# Substitutions in an antibody Fv against a DNA repair methyltransferase

## The starting design

The starting design is an antibody Fv modelled against methylated-DNA--[protein]-cysteine S-methyltransferase from a Deltaproteobacteria bacterium. Every structure and binding outcome here is computed, and nothing has been measured.

Target: MTRYQSKVNFPPIAGIEIEVSKLGLRRLILLPGEYFKKYKLSGSRTTLADNWCDKLDLVLEVETQLLEYLEGRRRSFSIPLDLDIGTDFQKRVWGILQEIPYGCYSTYKEIAKKAGKPHAARAVGNACAANPIPIIIPCHRVIRTDGRLGGYTSCVNAKKALLMLEGAI

Starting design: VH: QVQLVQSGAEVKKPGASVKVSCKASGYDFTDLDINWVRQAPGQGLEWIGWIDREDSETKYNEKFKGRVTMTRDTSISTAYMELSRLRSDDTAVYYCATDIWIYYVNDDYWGQGTLVTVSS VL: DIQMTQSPSSLSASVGDRVTITCKASQNVDDVLAWFQQKPGKAPKALIYSAKRLQSGVPSRFSGSGSGTDFTLTISSLQPEDFATYYCQQQLSDSHTFGQGTKLEIK

Predicted structure:
Amino acid sequence: MTRYQSKVNFPPIAGIEIEVSKLGLRRLILLPGEYFKKYKLSGSRTTLADNWCDKLDLVLEVETQLLEYLEGRRRSFSIPLDLDIGTDFQKRVWGILQEIPYGCYSTYKEIAKKAGKPHAARAVGNACAANPIPIIIPCHRVIRTDGRLGGYTSCVNAKKALLMLEGAI
Amino acid sequence: QVQLVQSGAEVKKPGASVKVSCKASGYDFTDLDINWVRQAPGQGLEWIGWIDREDSETKYNEKFKGRVTMTRDTSISTAYMELSRLRSDDTAVYYCATDIWIYYVNDDYWGQGTLVTVSS
Amino acid sequence: DIQMTQSPSSLSASVGDRVTITCKASQNVDDVLAWFQQKPGKAPKALIYSAKRLQSGVPSRFSGSGSGTDFTLTISSLQPEDFATYYCQQQLSDSHTFGQGTKLEIK
Repeated sequence: MTRYQSKVNFPPIAGIEIEVSKLGLRRLILLPGEYFKKYKLSGSRTTLADNWCDKLDLVLEVETQLLEYLEGRRRSFSIPLDLDIGTDFQKRVWGILQEIPYGCYSTYKEIAKKAGKPHAARAVGNACAANPIPIIIPCHRVIRTDGRLGGYTSCVNAKKALLMLEGAI
Repeated sequence: QVQLVQSGAEVKKPGASVKVSCKASGYDFTDLDINWVRQAPGQGLEWIGWIDREDSETKYNEKFKGRVTMTRDTSISTAYMELSRLRSDDTAVYYCATDIWIYYVNDDYWGQGTLVTVSS
Repeated sequence: DIQMTQSPSSLSASVGDRVTITCKASQNVDDVLAWFQQKPGKAPKALIYSAKRLQSGVPSRFSGSGSGTDFTLTISSLQPEDFATYYCQQQLSDSHTFGQGTKLEIK
């Protein structure tokens, strides 16, 4: 598995960590500014060696698309995802999340209804919390029925900033 | 490591109220959802309700709706369950519990339980 | 509410036996189901989440299977420490419901 870190400038996000497998993008971590200060991370890549050339191409494509999105120049992603470790319910919810258009939002109740489980809004929230690939699986586009934002799945709570970038709020 | 420590055993009379506390440590309390579960002597587990980590939204088992209130104080990392108008069949061990997701993996944590005895 | 029915209510078995406990939901709960073990005088301990995923530190002799309405907990080779009561819980609906429990006694 290939792991790669890159610096970004989109407060509160200061960096991203990209993890890929043979099947695709497996994990994305949004890193805060305190992380760079404390860990003294360079802007350089932290990947290991030779047997990952094909995976490096995927890592660089993921980085490119994420930077374009954070700069407001991209609205959709074309990246293969590795979600095999997810449960059947998690993958169903994550699939529904991916249908929420850029600049729009849905509610936990609406996602539960689309999953065929109209009384499962909390289980949907838990599936969102388990989301391994924030932004690309757009859990930030799910809010509460009363209009409050609700929680966010990453180490850095970028939900409001991402919704503002998209013009959804 | 997450730990949930509950308040001590209580003896109450019918018609009274009880408030059980659950103090969390080893994790950011504002990211913990707290469930409450009880078990009457010789009986199975019964879910009472939960309180949401973010905005203190609650969901109660209909059996207890109107008699149960769940609250929390984030300044001391403590959740509370209050049960009013106690009856003898409310005699039970009351547990708090939480689970967390680290990516695909779930971790589960329980308090030690609080015995509430309701007797005349 | 979603009702959870376990069977059997109790059973006795010997060390080394294969033990199977079933749980039936009144409605489809997908794979959003957990199994718990409880020893006398102790809090429950989660064994299985999401129907088939082992909690950390749980021995591999425990396994879960099923989806929808019919679920099974299996202990492949019973050990003396497995004397306990076992509960399923559906976690799909907002009202989390437990099965009535299965008491496993070691002969």

Binder residues carry a VH or VL label and are numbered sequentially along each chain. Unlabelled residues belong to the target.

In CDR-H2, VH Asp52, Asp55 and Glu57 form salt bridges with Arg144, while VH Trp50 rests against Arg122. CDR-H3 lays aromatic rings on Ala130, Pro132 and Ile85. The light chain gathers around Phe89 and Lys117 and hydrogen-bonds to nearby target backbone.

Each candidate is compared with the working design, the best so far.

## VH Ile34→Met

Problem: We need a binder at least as good as the working design. Does VH Ile34→Met clear that bar?

Solution: No, its predicted binding falls short. Neither side chain keeps steady contact with the target, but CDR-H3 shifts: VH Tyr103 leaves Arg27 and Pro132 and replaces VH Trp101 on Ala130. The unbranched methionine may support the loop differently. The substitution is dropped.

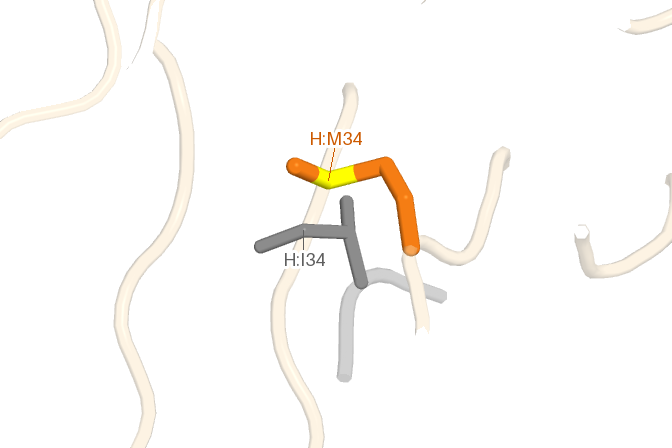
VH Ile34→Met, with the old side chain gray and the new one orange; target residues, blue in the close-ups, are too distant to appear here. Each close-up shows one of several predicted models, with close polar atoms joined by dashes; only those that persist from model to model count as bonds in the text.

## VL Arg53→Ala/Leu92→Ile/Asp94→Glu

Problem: What is VL Arg53→Ala/Leu92→Ile/Asp94→Glu likely to do to binding?

Solution: It is likely to diminish it greatly, and no reliable pose emerges. In the working design, VL Arg53 hydrogen-bonds to the Ile85 and Gly86 backbone, VL Leu92 fits against Phe89, Lys117 and Ala120, and VL Asp94 bonds to the His119 and Arg122 backbone. Alanine cannot make arginine's side-chain bonds, and the other replacements alter branching and reach. Any of them could be responsible, and none is kept.

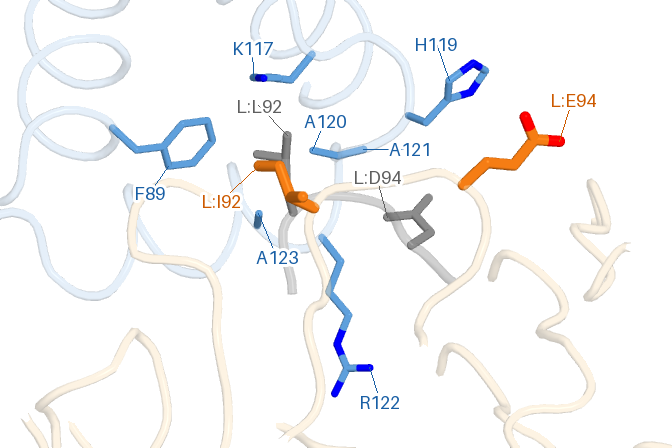
VL Leu92→Ile/Asp94→Glu near Phe89, Lys117 and the stretch from His119 to Ala123.

## VH Tyr104→Arg/VL Asn28→Trp/VL Asp94→Glu

Problem: Is it true that VH Tyr104→Arg/VL Asn28→Trp/VL Asp94→Glu binds about as well as the working design?

Solution: False; it is predicted to bind far worse, and its placement is uncertain. VH Tyr104 originally lies against Ile85, Trp94 and Pro132 and bonds to the Arg26 backbone, while VL Asn28 bonds to Lys117. Arginine could bring an unwelcome charge, and tryptophan too much bulk. VL Asp94→Glu is shared with the previous candidate, which makes it suspect without isolating it. All are discarded.

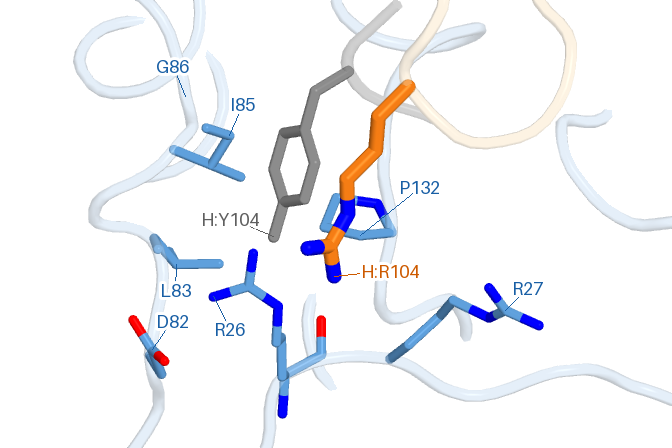
VH Tyr104→Arg laid onto the earlier pose, near Arg26, Arg27, Ile85 and Pro132.

## VH Asp31→Leu/Glu54→Asp/Tyr104→Gly

Problem: Is VH Asp31→Leu/Glu54→Asp/Tyr104→Gly likely to strengthen binding?

Solution: Yes, likely, and this becomes the working design. VH Leu31 grazes Thr153, where the aspartate had no lasting contact. VH Asp54 preserves the glutamate's contact with Gly150 and its bond to the Gly151 backbone. VH Gly104 gives up the ring's packing but forms a main-chain hydrogen bond with Ala130. Glycine's flexibility may let the loop settle closer, though the gain belongs to the set as a whole.

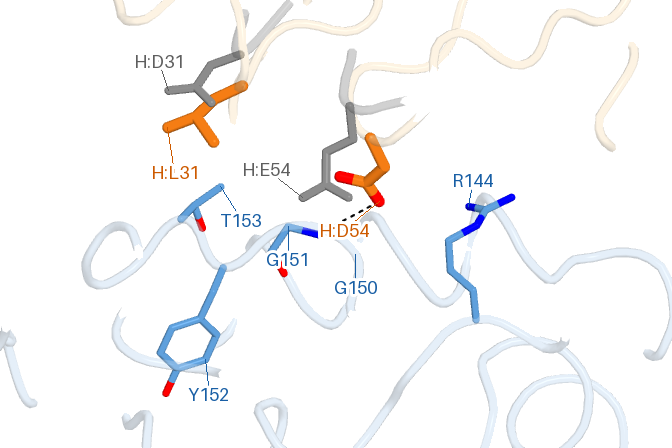
VH Glu54→Asp/Asp31→Leu near Arg144 and the stretch from Gly150 to Thr153.

## VL Asp30→Tyr

Problem: What does VL Asp30→Tyr do to affinity?

Solution: It leaves predicted affinity about unchanged. Salt bridges to Arg92 and Lys117 give way to a ring that lies against both and against Phe89, with hydrogen bonds to Arg92 and the Ala115 backbone. Long basic side chains offer nonpolar surface as well as charge, so the exchange may be an even one. VL Asp30 stays.

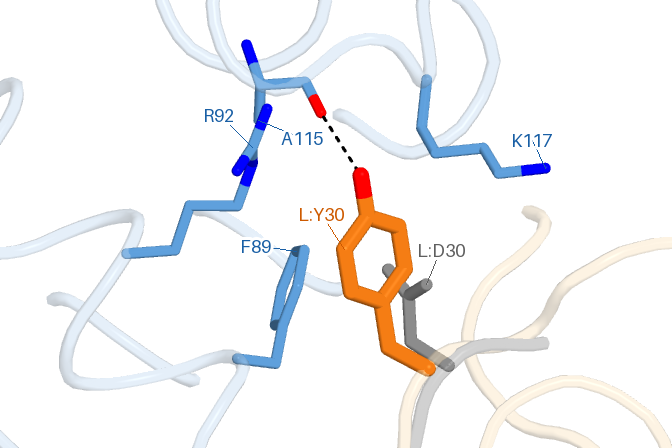
VL Asp30→Tyr among Phe89, Arg92, Ala115 and Lys117.

## VH Tyr103→Asp

Problem: Does VH Tyr103→Asp at least match the working design?

Solution: No, it is predicted to fall far short. The tyrosine covers Arg27, Ile29 and Pro132. With aspartate, the Fv adopts a different pose, in which the new residue meets Tyr108 and Gly151 and pairs with Lys159. A small charged group probably cannot replace the ring on the original, largely nonpolar patch, and the new salt bridge does not compensate. The tyrosine is retained.

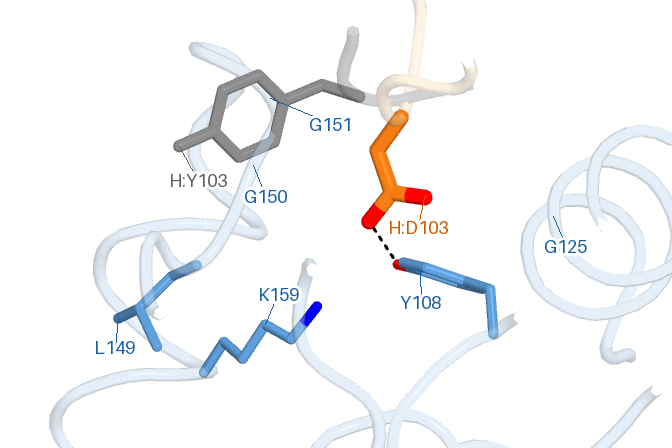
VH Tyr103→Asp, with the old binder laid onto the new pose, near Tyr108, Gly151 and Lys159.

## VL Asp31→Tyr

Problem: How is VL Asp31→Tyr likely to affect binding?

Solution: It is expected to weaken it sharply, with no dependable pose. VL Asp31 sits near the like-charged Asp88, but it also hydrogen-bonds to the backbone of Asp88 and Phe89. These residues begin a helix, where free amide groups welcome a short acceptor. A bulky ring probably cannot fill that role, so the aspartate stays.

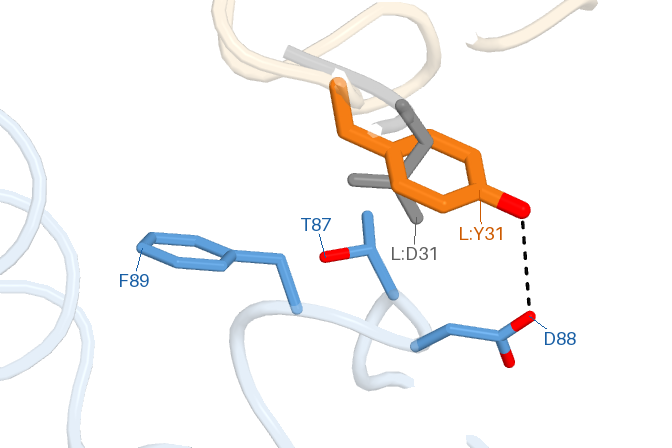
VL Asp31→Tyr beside Thr87, Asp88 and Phe89.

## VL His96→Ser

Problem: True or false: does VL His96→Ser bind about as well as the working design?

Solution: False; it is predicted to bind better, and becomes the working design. Neither residue touches the target consistently, although VH Tyr103 gains contact with Leu28. A smaller side chain may give neighboring loops room to settle, but the contacts do not establish the cause.

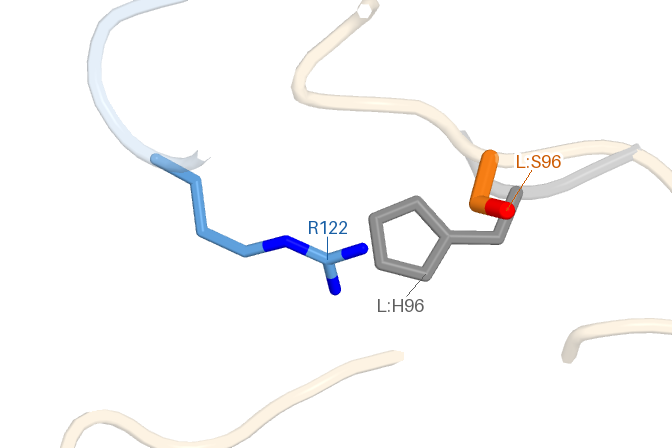
VL His96→Ser with Arg122.

## VH Arg53→Lys/VH Asp108→Ser/VL Asp30→Tyr

Problem: Is VH Arg53→Lys/VH Asp108→Ser/VL Asp30→Tyr likely to improve binding?

Solution: No, it is probably neutral. VH Arg53 only brushes Gly125, Asn126, Ala129 and Gly151, and lysine loses that touch. VH position 108 has no steady contact either way. VL Tyr30 again trades salt bridges for packing, while VH Tyr103 loses Leu28. The working design stands.

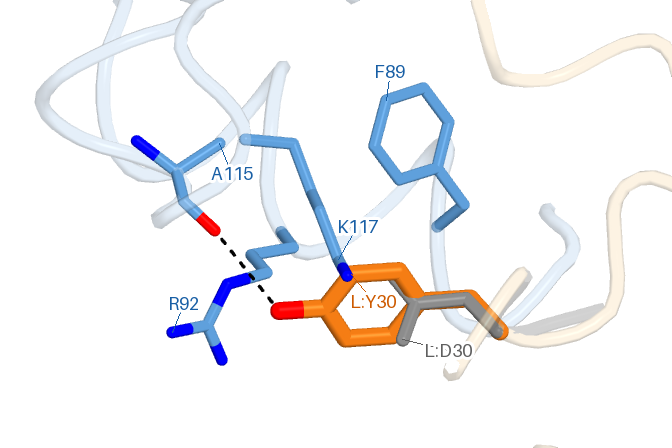
VL Asp30→Tyr beside Phe89, Arg92, Ala115 and Lys117.

## VH Arg53→Lys/VH Asp107→Glu/VL Asp30→Tyr

Problem: What happens to affinity with VH Arg53→Lys/VH Asp107→Glu/VL Asp30→Tyr?

Solution: Computed affinity stays about the same. VH Lys53 and VL Tyr30 behave as before, and neither acid at VH position 107 engages the target. VH Tyr103 loses Leu28 and Pro134, suggesting that these contacts are not decisive by themselves. Nothing is carried forward.

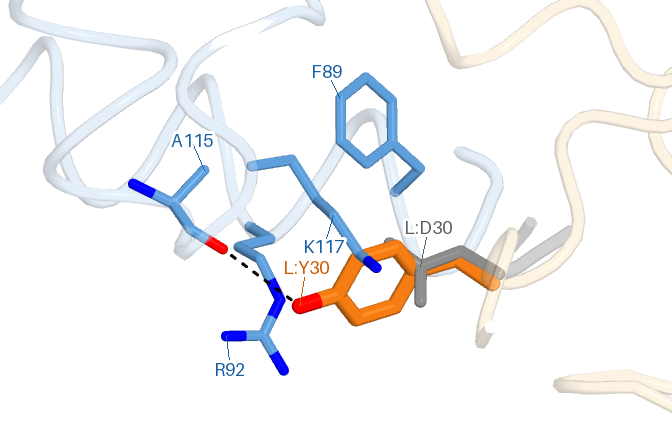
VL Asp30→Tyr with Phe89, Arg92, Ala115 and Lys117 around it.

## VH Trp50→Arg/VH Asp52→Lys/VL Asn28→Ile

Problem: Does VH Trp50→Arg/VH Asp52→Lys/VL Asn28→Ile meet the standard of the working design?

Solution: No, modelled binding is weaker. VH Arg50 still lies against Arg122, but now puts like charges together. VH Lys52 loses the salt bridge to Arg144, as does the unchanged VH Glu57. VL Ile28 merely skims Lys117, without the earlier backbone bond. Positive charge facing arginines is a plausible cause, though it is not isolated. The set is dropped.

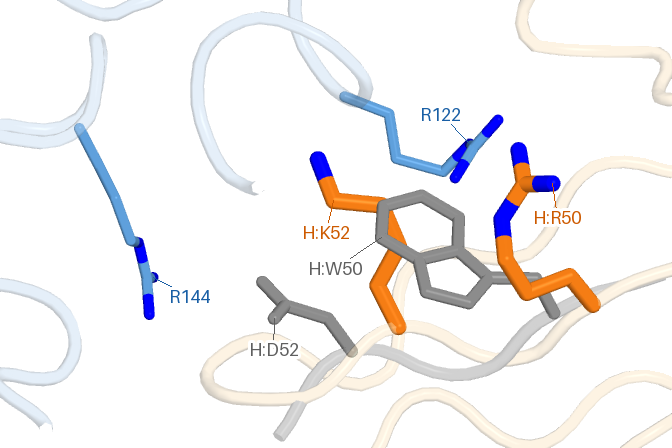
VH Trp50→Arg/Asp52→Lys near Arg122 and Arg144.

## VH Glu57→Gln

Problem: What is VH Glu57→Gln likely to do to binding?

Solution: Likely very little. Glutamine keeps the packing against Arg144 and loses the salt bridge. VH Asp52 and Asp55 remain nearby and may supply enough negative charge. The working design keeps glutamate.

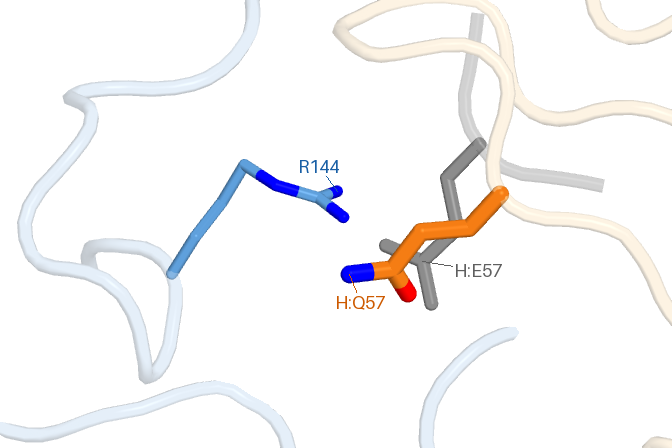
VH Glu57→Gln beside Arg144.

## VH Asp54→Glu/VH Gly104→Tyr/VL Val29→Ile

Problem: Is it true that VH Asp54→Glu/VH Gly104→Tyr/VL Val29→Ile and the working design bind about equally?

Solution: True, according to the prediction. VH Glu54 rests on Gly150 and Gly151 without the backbone bond. VH Tyr104 exchanges the Ala130 bond for packing on Ile85, and VL Ile29 just reaches Lys117, which valine did not. Both VH substitutions restore starting residues, so aspartate and glycine appear dispensable in this setting. The working design is unchanged.

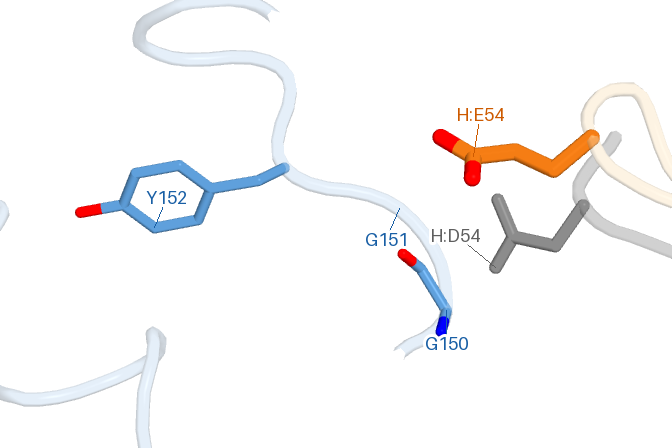
VH Asp54→Glu beside Gly150, Gly151 and Tyr152.

## VH Asp54→Glu/VH Gly104→Tyr/VL Ser96→His

Problem: Is VH Asp54→Glu/VH Gly104→Tyr/VL Ser96→His likely to strengthen binding?

Solution: No, it probably weakens it, and is not adopted. VH Glu54 bonds to Gly151 but leaves Gly150, while VH Tyr104 and VL His96 make no stable contact. VH Tyr103 slips from Arg27 and Leu28 onto Ala130, which VH Trp101 loses. The contrast with the previous candidate fits a preference for serine at VL position 96, although VL position 29 also differs.

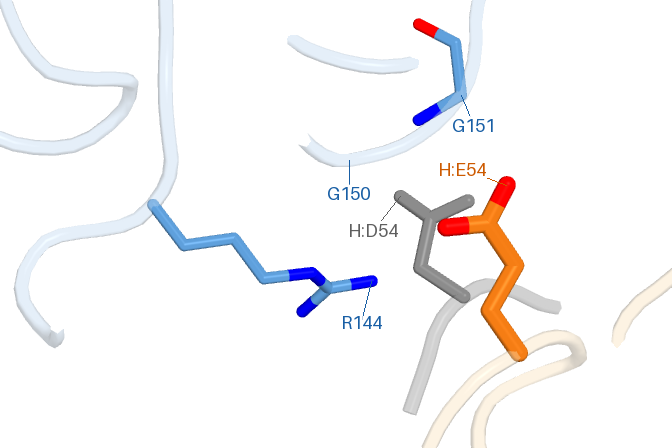
VH Asp54→Glu near Arg144, Gly150 and Gly151.

## The final design

The best design carries VH Asp31→Leu/Glu54→Asp/Tyr104→Gly and VL His96→Ser. It is predicted to bind far better than the start, with moderate confidence in the modelled interface.

Final design: VH: QVQLVQSGAEVKKPGASVKVSCKASGYDFTLLDINWVRQAPGQGLEWIGWIDRDDSETKYNEKFKGRVTMTRDTSISTAYMELSRLRSDDTAVYYCATDIWIYGVNDDYWGQGTLVTVSS VL: DIQMTQSPSSLSASVGDRVTITCKASQNVDDVLAWFQQKPGKAPKALIYSAKRLQSGVPSRFSGSGSGTDFTLTISSLQPEDFATYYCQQQLSDSSTFGQGTKLEIK

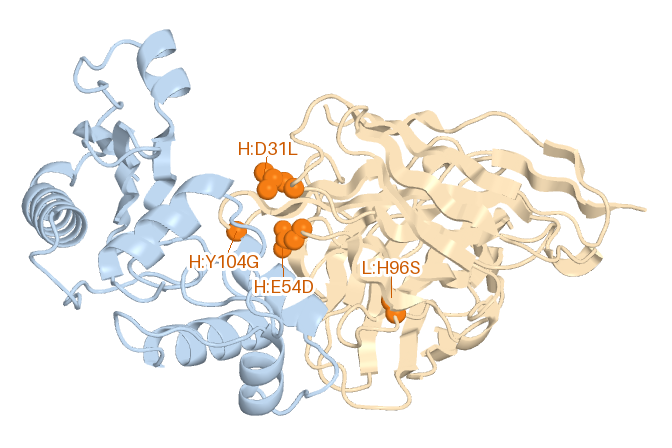
The final complex, with the target pale blue, the binder pale orange and side chains that differ from the start as orange spheres.

## What this target wants

The predictions favor an aromatic ring at VH position 103, over Arg27, Ile29 and Pro132, and a short hydrogen-bond acceptor at VL position 31, against the Asp88 and Phe89 backbone. They also favor serine over histidine at VL position 96 and isoleucine over methionine at VH position 34, although neither position steadily touches the target.

Evidence from combined substitutions, which is less certain, supports keeping VH Trp50 against Arg122, an acid at VH position 52 for Arg144, nonpolar VL Leu92 against Phe89, and VL Arg53 and Asp94 for their bonds to target backbone.

The models accept aspartate or tyrosine at VL position 30, and glutamate or glutamine at VH position 57. Depending on the other residues, they also allow either acid at VH position 54 and glycine or tyrosine at VH position 104. They argue against a small acid in place of VH Tyr103, bulk at VL position 31 and, more tentatively, positive charge facing Arg122 and Arg144.